The target is a HicA family toxin from a type II toxin-antitoxin system: MPKLPVLSGREIIKALRRAGFEELRQRGSHVIMIRREDRRVVVVPVHGGRDVLPETLRGILRQAGLSPDEFRELLK

The starting binder is a nanobody, numbered sequentially along its chain: QVQLVESGGGLVQSGDSLRLSCTASGRSISNFLMGWYRQAPGKRRELVADILDVSNIFYADSVKGRFTISRDNTKDTVYLQMNSLKPEDTAVYYCNALDVFTAEQYWGKGTQVTVSS

Backbone model:
Amino acid sequence: MPKLPVLSGREIIKALRRAGFEELRQRGSHVIMIRREDRRVVVVPVHGGRDVLPETLRGILRQAGLSPDEFRELLK
Amino acid sequence: QVQLVESGGGLVQSGDSLRLSCTASGRSISNFLMGWYRQAPGKRRELVADILDVSNIFYADSVKGRFTISRDNTKDTVYLQMNSLKPEDTAVYYCNALDVFTAEQYWGKGTQVTVSS
């Protein structure tokens, strides 16, 4: 199983912007992002500077239609 | 379940205006991202405009300044005011409703807009 990086919700949001996602709304600790090109919606939990659990990040990438390799490319 | 019905399409001349309406039934759409897409023959469907609320509105570059999207949540209706229409605006226009929390999407059947020279 390829290892995903350990990132905060804010760092994940920054990477997703490079994939064309934009912040649409925040509800509580959850930021809702959309990529209008294909109308994908992703929900990113943000709890200050706390890192997101690897299982949660995998779910985020599935929603975004990104492989782990594609996501790593966005972190450069 | 949400059902979307578009209306207001038709045949007009270049420079004319049309107003499209999309009325939802089944559930309130107040928390949905509502949008208009269009598809011309031989082309990919493209986003024209969408609206969540007055602070969250998007327009494609090709329609900025000419089209205005708005919504009336008391009537579960979204509107597209299309001014200064051009032949390249000719397409079937589709209403889309997106539940931003579940990612469920609903599409209308479309309304034809034809702009002659």

The site lies mostly on the target's strands, where Arg25, Arg27, Arg39 and a loop residue, Arg36, accompany the hydrophobic Leu24, Ile32, Ile34 and Val41. All structures and binding changes here come from computation, with no measurement to confirm them. Each variant is compared with the parent sequence, the best so far, and replaces it only when predicted to improve on it.

## Positions 100, 101 and 103

What do Val100Ile, Phe101Trp and Ala103Gly do in CDR3? Phe101 rests against target Arg27 and Ile32, Val100 grazes target Leu24, Ile32 and Val41, and Ala103 brushes Val41.

Prediction: Together they stabilize the complex, giving a new parent sequence. Ile100 packs against target Ile32, Trp101 keeps the old ring's partners, and Gly103 makes no lasting contact. Larger side chains may cover the hydrophobic surface better.

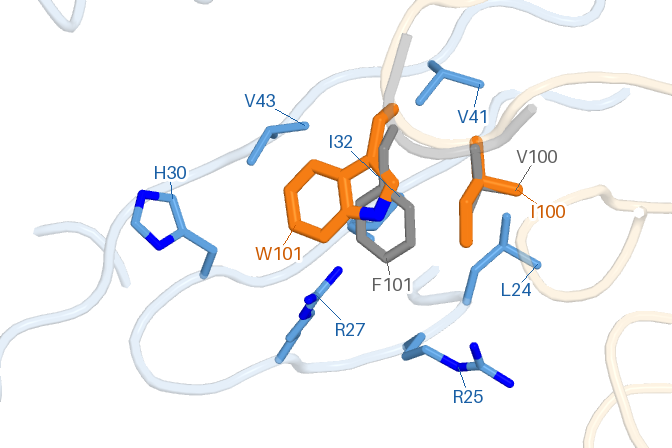
Phe101Trp and Val100Ile near target Arg27 and Ile32, with old side chains gray, new ones orange and target residues blue. The close-ups each come from a single predicted structure, whose polar contacts are dashed; some don't hold up in repeat predictions, and the text doesn't count them.

## Positions 31, 33, 56 and 99

How do Asn31Glu, Leu33Val, Asn56Thr and Asp99His fare? In CDR1, Asn31 skims target Arg25 and Arg27, and Leu33 lightly meets target Leu24, Ile34, Arg36 and Arg39. Asn56 in CDR2 grazes target Glu23 and Leu24; Asp99 in CDR3 has no steady partner.

Prediction: The variant binds more tightly and becomes the parent. Glu31 forms a salt bridge with target Arg27 and Val33 settles against target Leu24, while Thr56 and His99 make only glancing contacts. Charge pairing and closer packing may both contribute.

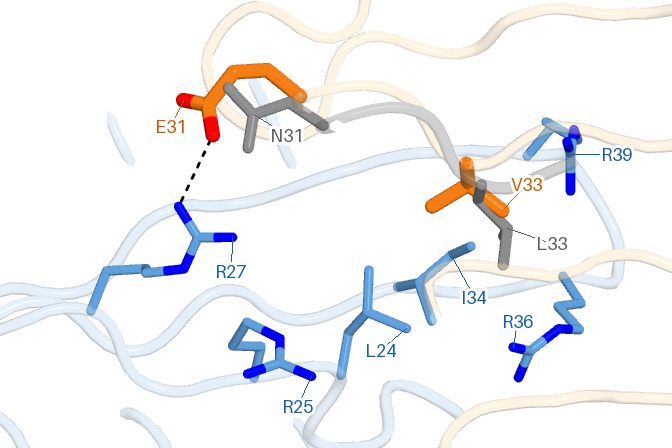
Leu33Val and Asn31Glu near target Leu24 and Arg27.

## Positions 56, 58 and 101

What follows from Thr56Asn, Phe58Asn and Trp101Tyr? Thr56 brushes target Leu24 and Arg25, Phe58 in CDR2 lies against target Arg36, and Trp101 now covers target Arg27, His30, Ile32 and Val43.

Prediction: Binding is weaker. Asn56 meets target Leu24 and Asn58 still reaches Arg36. Tyr101 hydrogen-bonds to target Arg27 but leaves His30 and Val43. Reduced aromatic surface may be the cost.

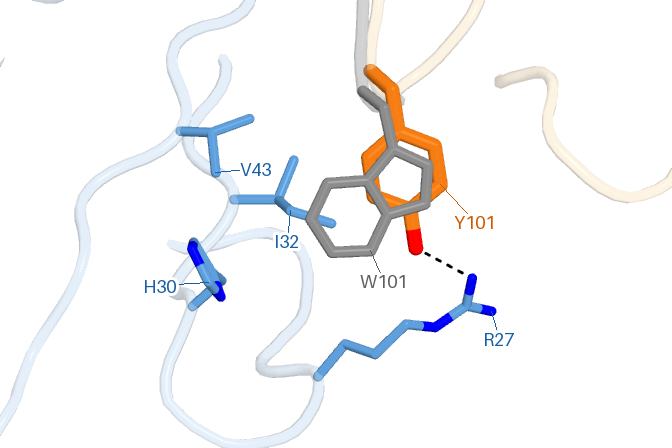
Trp101Tyr with target Arg27, His30, Ile32 and Val43.

## Position 55

Does Ser55Ala matter? This CDR2 serine has no regular target contact.

Prediction: Binding is essentially unchanged, so the parent stays. Alanine also finds no partner, suggesting that the hydroxyl contributes little in this parent.

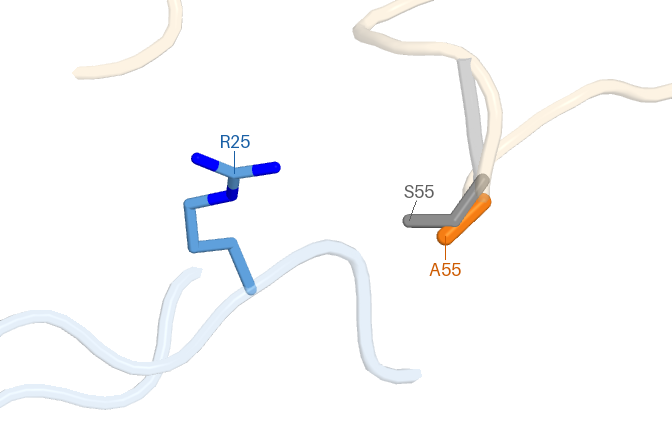
Ser55Ala near target Arg25.

## Positions 50, 58 and 103

What about Asp50Ser, Phe58Asp and Gly103His? Asp50 in CDR2 forms salt bridges with target Arg36 and Arg39, Phe58 leans on Arg36, and Gly103 grazes target Val41.

Prediction: The complex is strongly destabilized, with no reliable binding pose. Losing Asp50's charge pairing is a plausible cause, though the replacements cannot be separated.

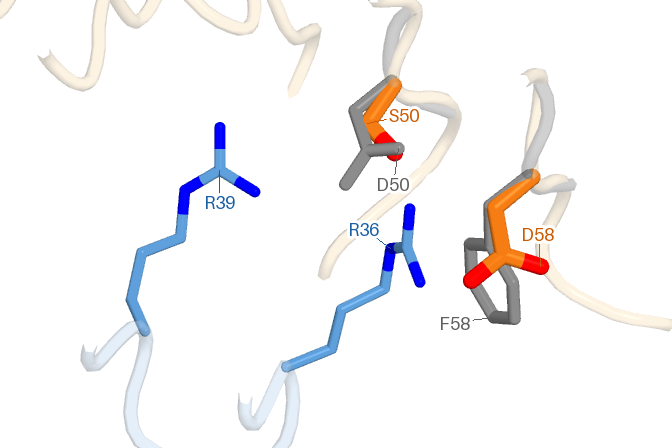
Phe58Asp and Asp50Ser overlaid on the parent's pose, with target Arg36 and Arg39.

## Positions 52, 54 and 58

How does CDR2 respond to Leu52Phe, Val54Ser and Phe58Trp? Leu52 sits against target Leu24 and Arg25, Phe58 against Arg36, and Val54 has no consistent partner.

Prediction: The complex is stabilized, and all three carry forward. Phe52 packs on target Arg25 and Trp58 on Arg36, while Ser54 stays free. Hydrogen bonds appear from Thr56 to target Arg25 and from Val33's backbone to target Arg39. Broad rings probably suit arginine's flat, charged end.

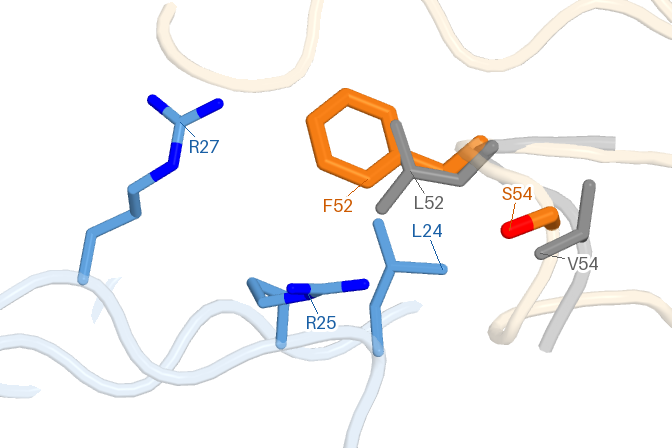
Leu52Phe and Val54Ser near target Leu24 and Arg25.

## Positions 31, 58 and 101

What happens with Glu31Asp, Trp58Glu and Trp101Tyr? Glu31 pairs with target Arg27, Trp58 lies on Arg36, and Trp101 spans target Arg27, His30, Ile32 and Val43.

Prediction: The variant binds much more weakly. Asp31 keeps the salt bridge, but Tyr101 loses target His30 and Val43, and framework Leu47 leaves target Arg36. Glu58 approaches target Glu22, so repulsion may add to the lost packing.

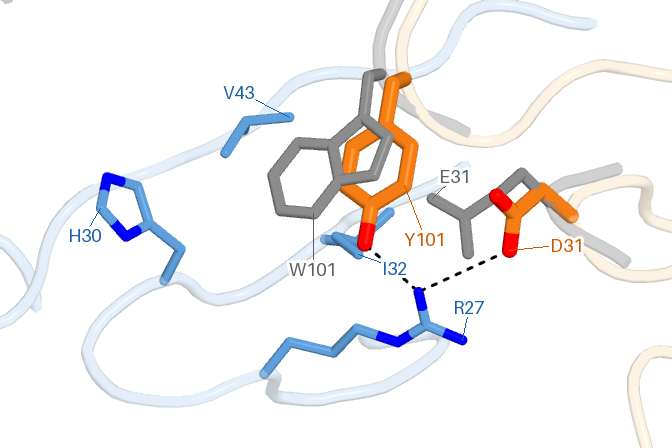
Trp101Tyr and Glu31Asp with target Arg27, His30 and Ile32.

## Position 33

What does Val33Gln do? The valine packs against target Leu24, and its backbone hydrogen-bonds to target Arg39.

Prediction: This replacement alone greatly destabilizes the complex, leaving no dependable pose. A longer, polar side chain probably fits poorly against the leucine.

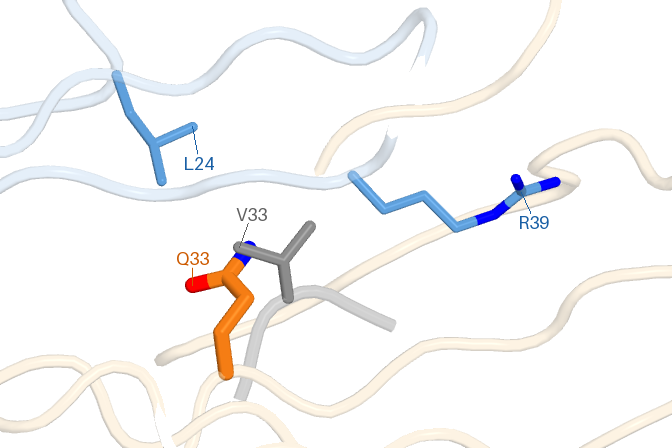
Val33Gln near target Leu24 and Arg39.

## Position 56

How does Thr56Tyr fare? The threonine contacts target Leu24 and hydrogen-bonds to target Arg25.

Prediction: Binding tightens, and this becomes the parent sequence. Tyr56 packs against target Glu22, Leu24 and Arg36 and hydrogen-bonds to Glu22 and Arg36. A ring tipped with a hydroxyl seems to suit this mixed surface, outweighing contacts that binder Asn96 and Gln105 lose with target Arg39.

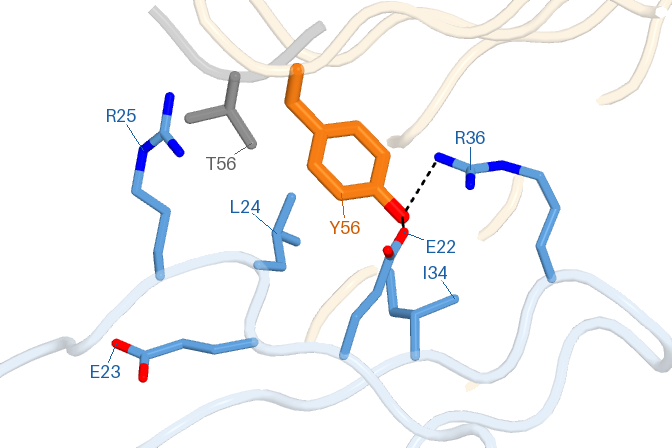
Thr56Tyr among target Glu22, Leu24 and Arg36.

## Positions 31, 55, 56 and 58

What comes of Glu31Asp, Ser55Ala, Tyr56Asn and Trp58Glu? Glu31 pairs with target Arg27, and Ser55 now hydrogen-bonds to target Arg25. Tyr56 bridges target Glu22, Leu24 and Arg36, with Trp58 also on Arg36.

Prediction: Binding is far weaker. Asp31 only grazes target Arg27, Ala55 loses its partner, and Asn56 keeps just target Leu24. Glu58 still meets target Arg36, but stripping both rings from that arginine probably hurts.

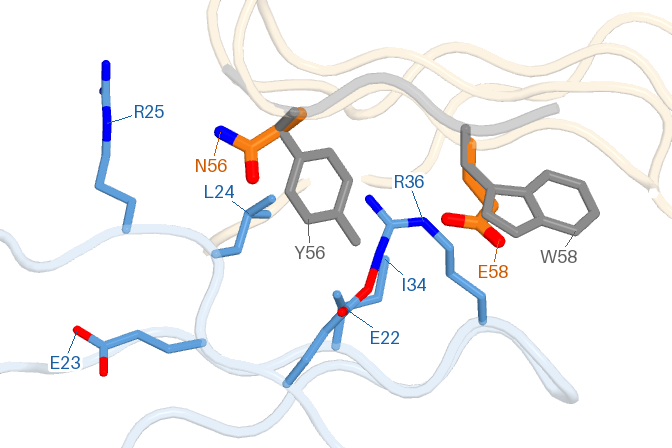
Tyr56Asn and Trp58Glu near target Glu22, Leu24 and Arg36.

## Positions 55, 56 and 58

What if Ser55Ala, Tyr56Asn and Trp58Glu leave Glu31 in place? The original residues hold target Arg25 through the serine, and Glu22, Leu24 and Arg36 through the rings.

Prediction: The complex is heavily destabilized, so the previous drop does not require Glu31Asp. Glu58 nears the like charge of target Glu22, and binder Asp53 loses its salt bridge to target Arg25. The missing rings remain likely contributors.

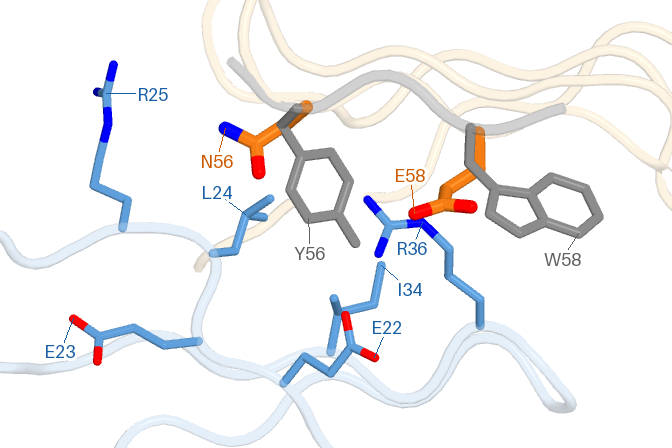
Tyr56Asn and Trp58Glu with target Glu22, Arg25 and Arg36.

## Position 33 again

What is the effect of Val33Lys, where valine rests on target Leu24?

Prediction: Binding weakens sharply, and no credible pose emerges. Like glutamine, lysine is long and polar, and its positive charge may also be repelled by the target's arginines.

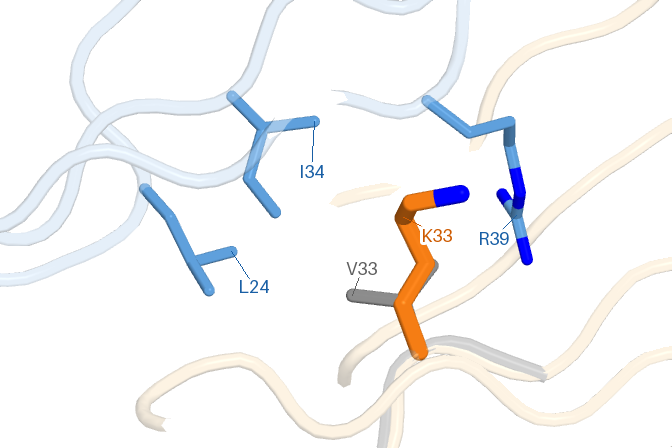
Val33Lys overlaid on the parent's pose, with target Leu24, Ile34 and Arg39.

## Position 56 again

How does Tyr56Arg compare? The tyrosine packs on target Leu24 and hydrogen-bonds to target Glu22 and Arg36.

Prediction: The variant binds far more weakly. Arg56 only hydrogen-bonds to the backbone of target Leu24, and binder Glu31 replaces Asp53 as the partner of target Arg25. Lost ring packing and added positive charge probably both count.

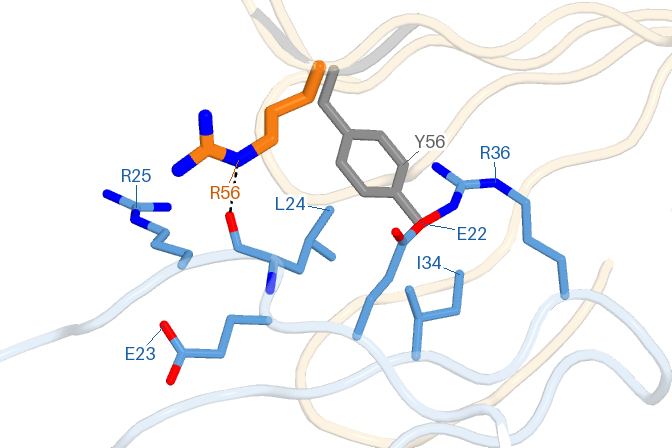
Tyr56Arg near target Glu22, Leu24 and Arg36.

## Positions 30, 58 and 101

What do Ser30Glu, Trp58Gln and Trp101Tyr do? Ser30 in CDR1 has no steady partner, Trp58 covers target Arg36, and Trp101 covers target Arg27, His30, Ile32 and Val43.

Prediction: Binding stays about level, and the parent is retained. Glu30 brushes target Arg25, Gln58 packs on Arg36, and Tyr101 hydrogen-bonds to Arg27. New hydrogen bonds from the backbones of binder Ser55 and Ile57 to target Arg36 may offset salt bridges lost by binder Asp50 and Asp53. Neither tryptophan appears indispensable.

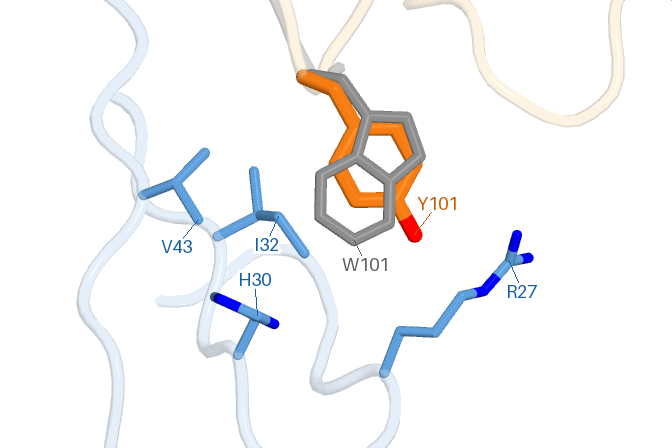
Trp101Tyr beside target Arg27, His30 and Ile32.

## Positions 31, 56 and 58

Where do Glu31Asp, Tyr56Asn and Trp58Asn lead? Glu31 pairs with target Arg27, both rings meet target Arg36, and Tyr56 also reaches target Glu22 and Leu24.

Prediction: The complex is greatly destabilized. Asp31 keeps its salt bridge, but Asn56 contacts only target Leu24, and binder Asp50 loses its bridge to target Arg39. Removing the rings appears costly even without an acid at 58.

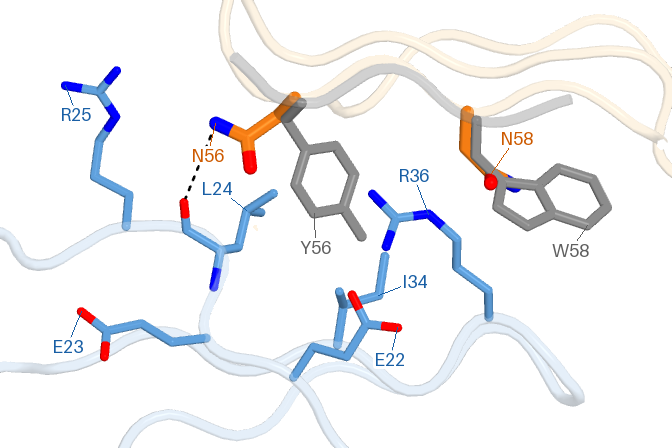
Tyr56Asn and Trp58Asn near target Leu24 and Arg36.

## Positions 97, 98 and 103

How does CDR3 take Ala97Ile, Leu98Arg and Gly103Asp? Leu98 nestles against target Ile34, Arg39 and Val41, while Ala97 skims Arg39 and Gly103 skims Val41.

Prediction: Binding is much weaker, without a trustworthy pose. Arg98 would put positive charge on a hydrophobic patch beside target Arg39, although the other replacements may share the blame.

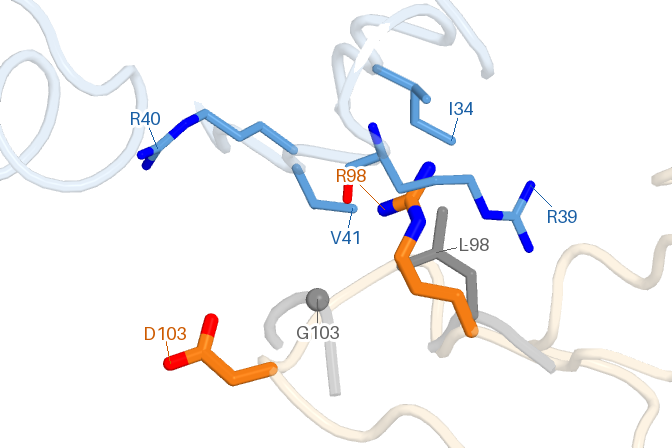
Leu98Arg and Gly103Asp overlaid on the parent's pose, with target Ile34, Arg39 and Val41.

## Positions 52, 53 and 96

What results from Phe52Tyr, Asp53Tyr and Asn96Arg? Phe52 lies on target Leu24 and Arg25, Asp53 pairs with Arg25, and Asn96 in CDR3 hydrogen-bonds to target Arg39.

Prediction: The complex is severely destabilized, and its pose is uncertain. Removing a salt bridge while placing arginine near arginine could explain this.

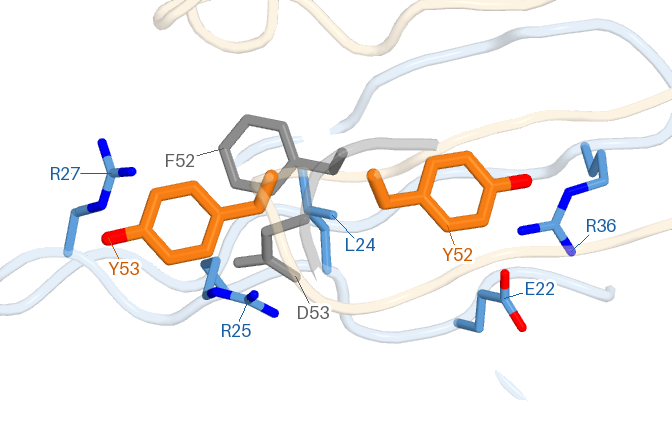
Phe52Tyr and Asp53Tyr overlaid on the parent's pose, with target Leu24 and Arg25.

## What this target wants

The best design is the Thr56Tyr variant, predicted to bind far more tightly than the starting nanobody: QVQLVESGGGLVQSGDSLRLSCTASGRSISEFVMGWYRQAPGKRRELVADIFDSSYIWYADSVKGRFTISRDNTKDTVYLQMNSLKPEDTAVYYCNALHIWTGEQYWGKGTQVTVSS

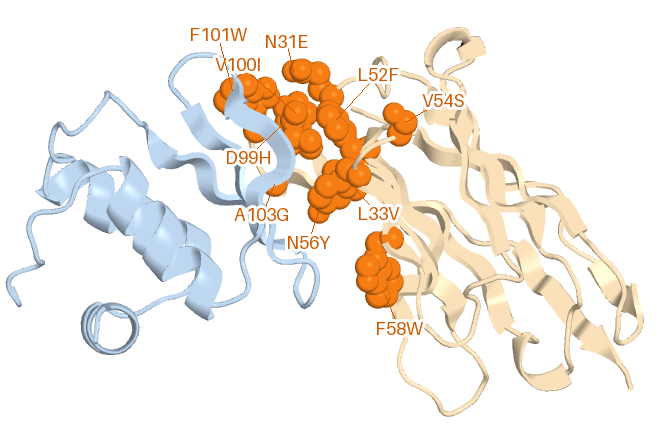
The final complex, with the target pale blue, the binder pale orange and side chains that differ from the start as orange spheres.

The predictions favor meeting the target's arginines with acids and rings. Binder Glu31 pairs with Arg27, Asp53 with Arg25, and Asp50 with Arg36 and Arg39, while framework Tyr37 and CDR3 Asn96 hydrogen-bond to Arg39. Phe52, Trp58 and Trp101 supply aromatic packing, though the tryptophans can be exchanged in some combinations. Tyr56 has the clearest individual support, combining packing with hydrogen bonds to target Glu22 and Arg36.

The target's hydrophobic patch favors a compact nonpolar residue at binder position 33, alongside Leu98 and Ile100. The predictions argue against long polar side chains at 33, arginine at 56, and losing the rings at 56 and 58 together. From combined replacements, they also caution against acids at 58, arginine at 96 or 98, and removing Asp50 or Asp53.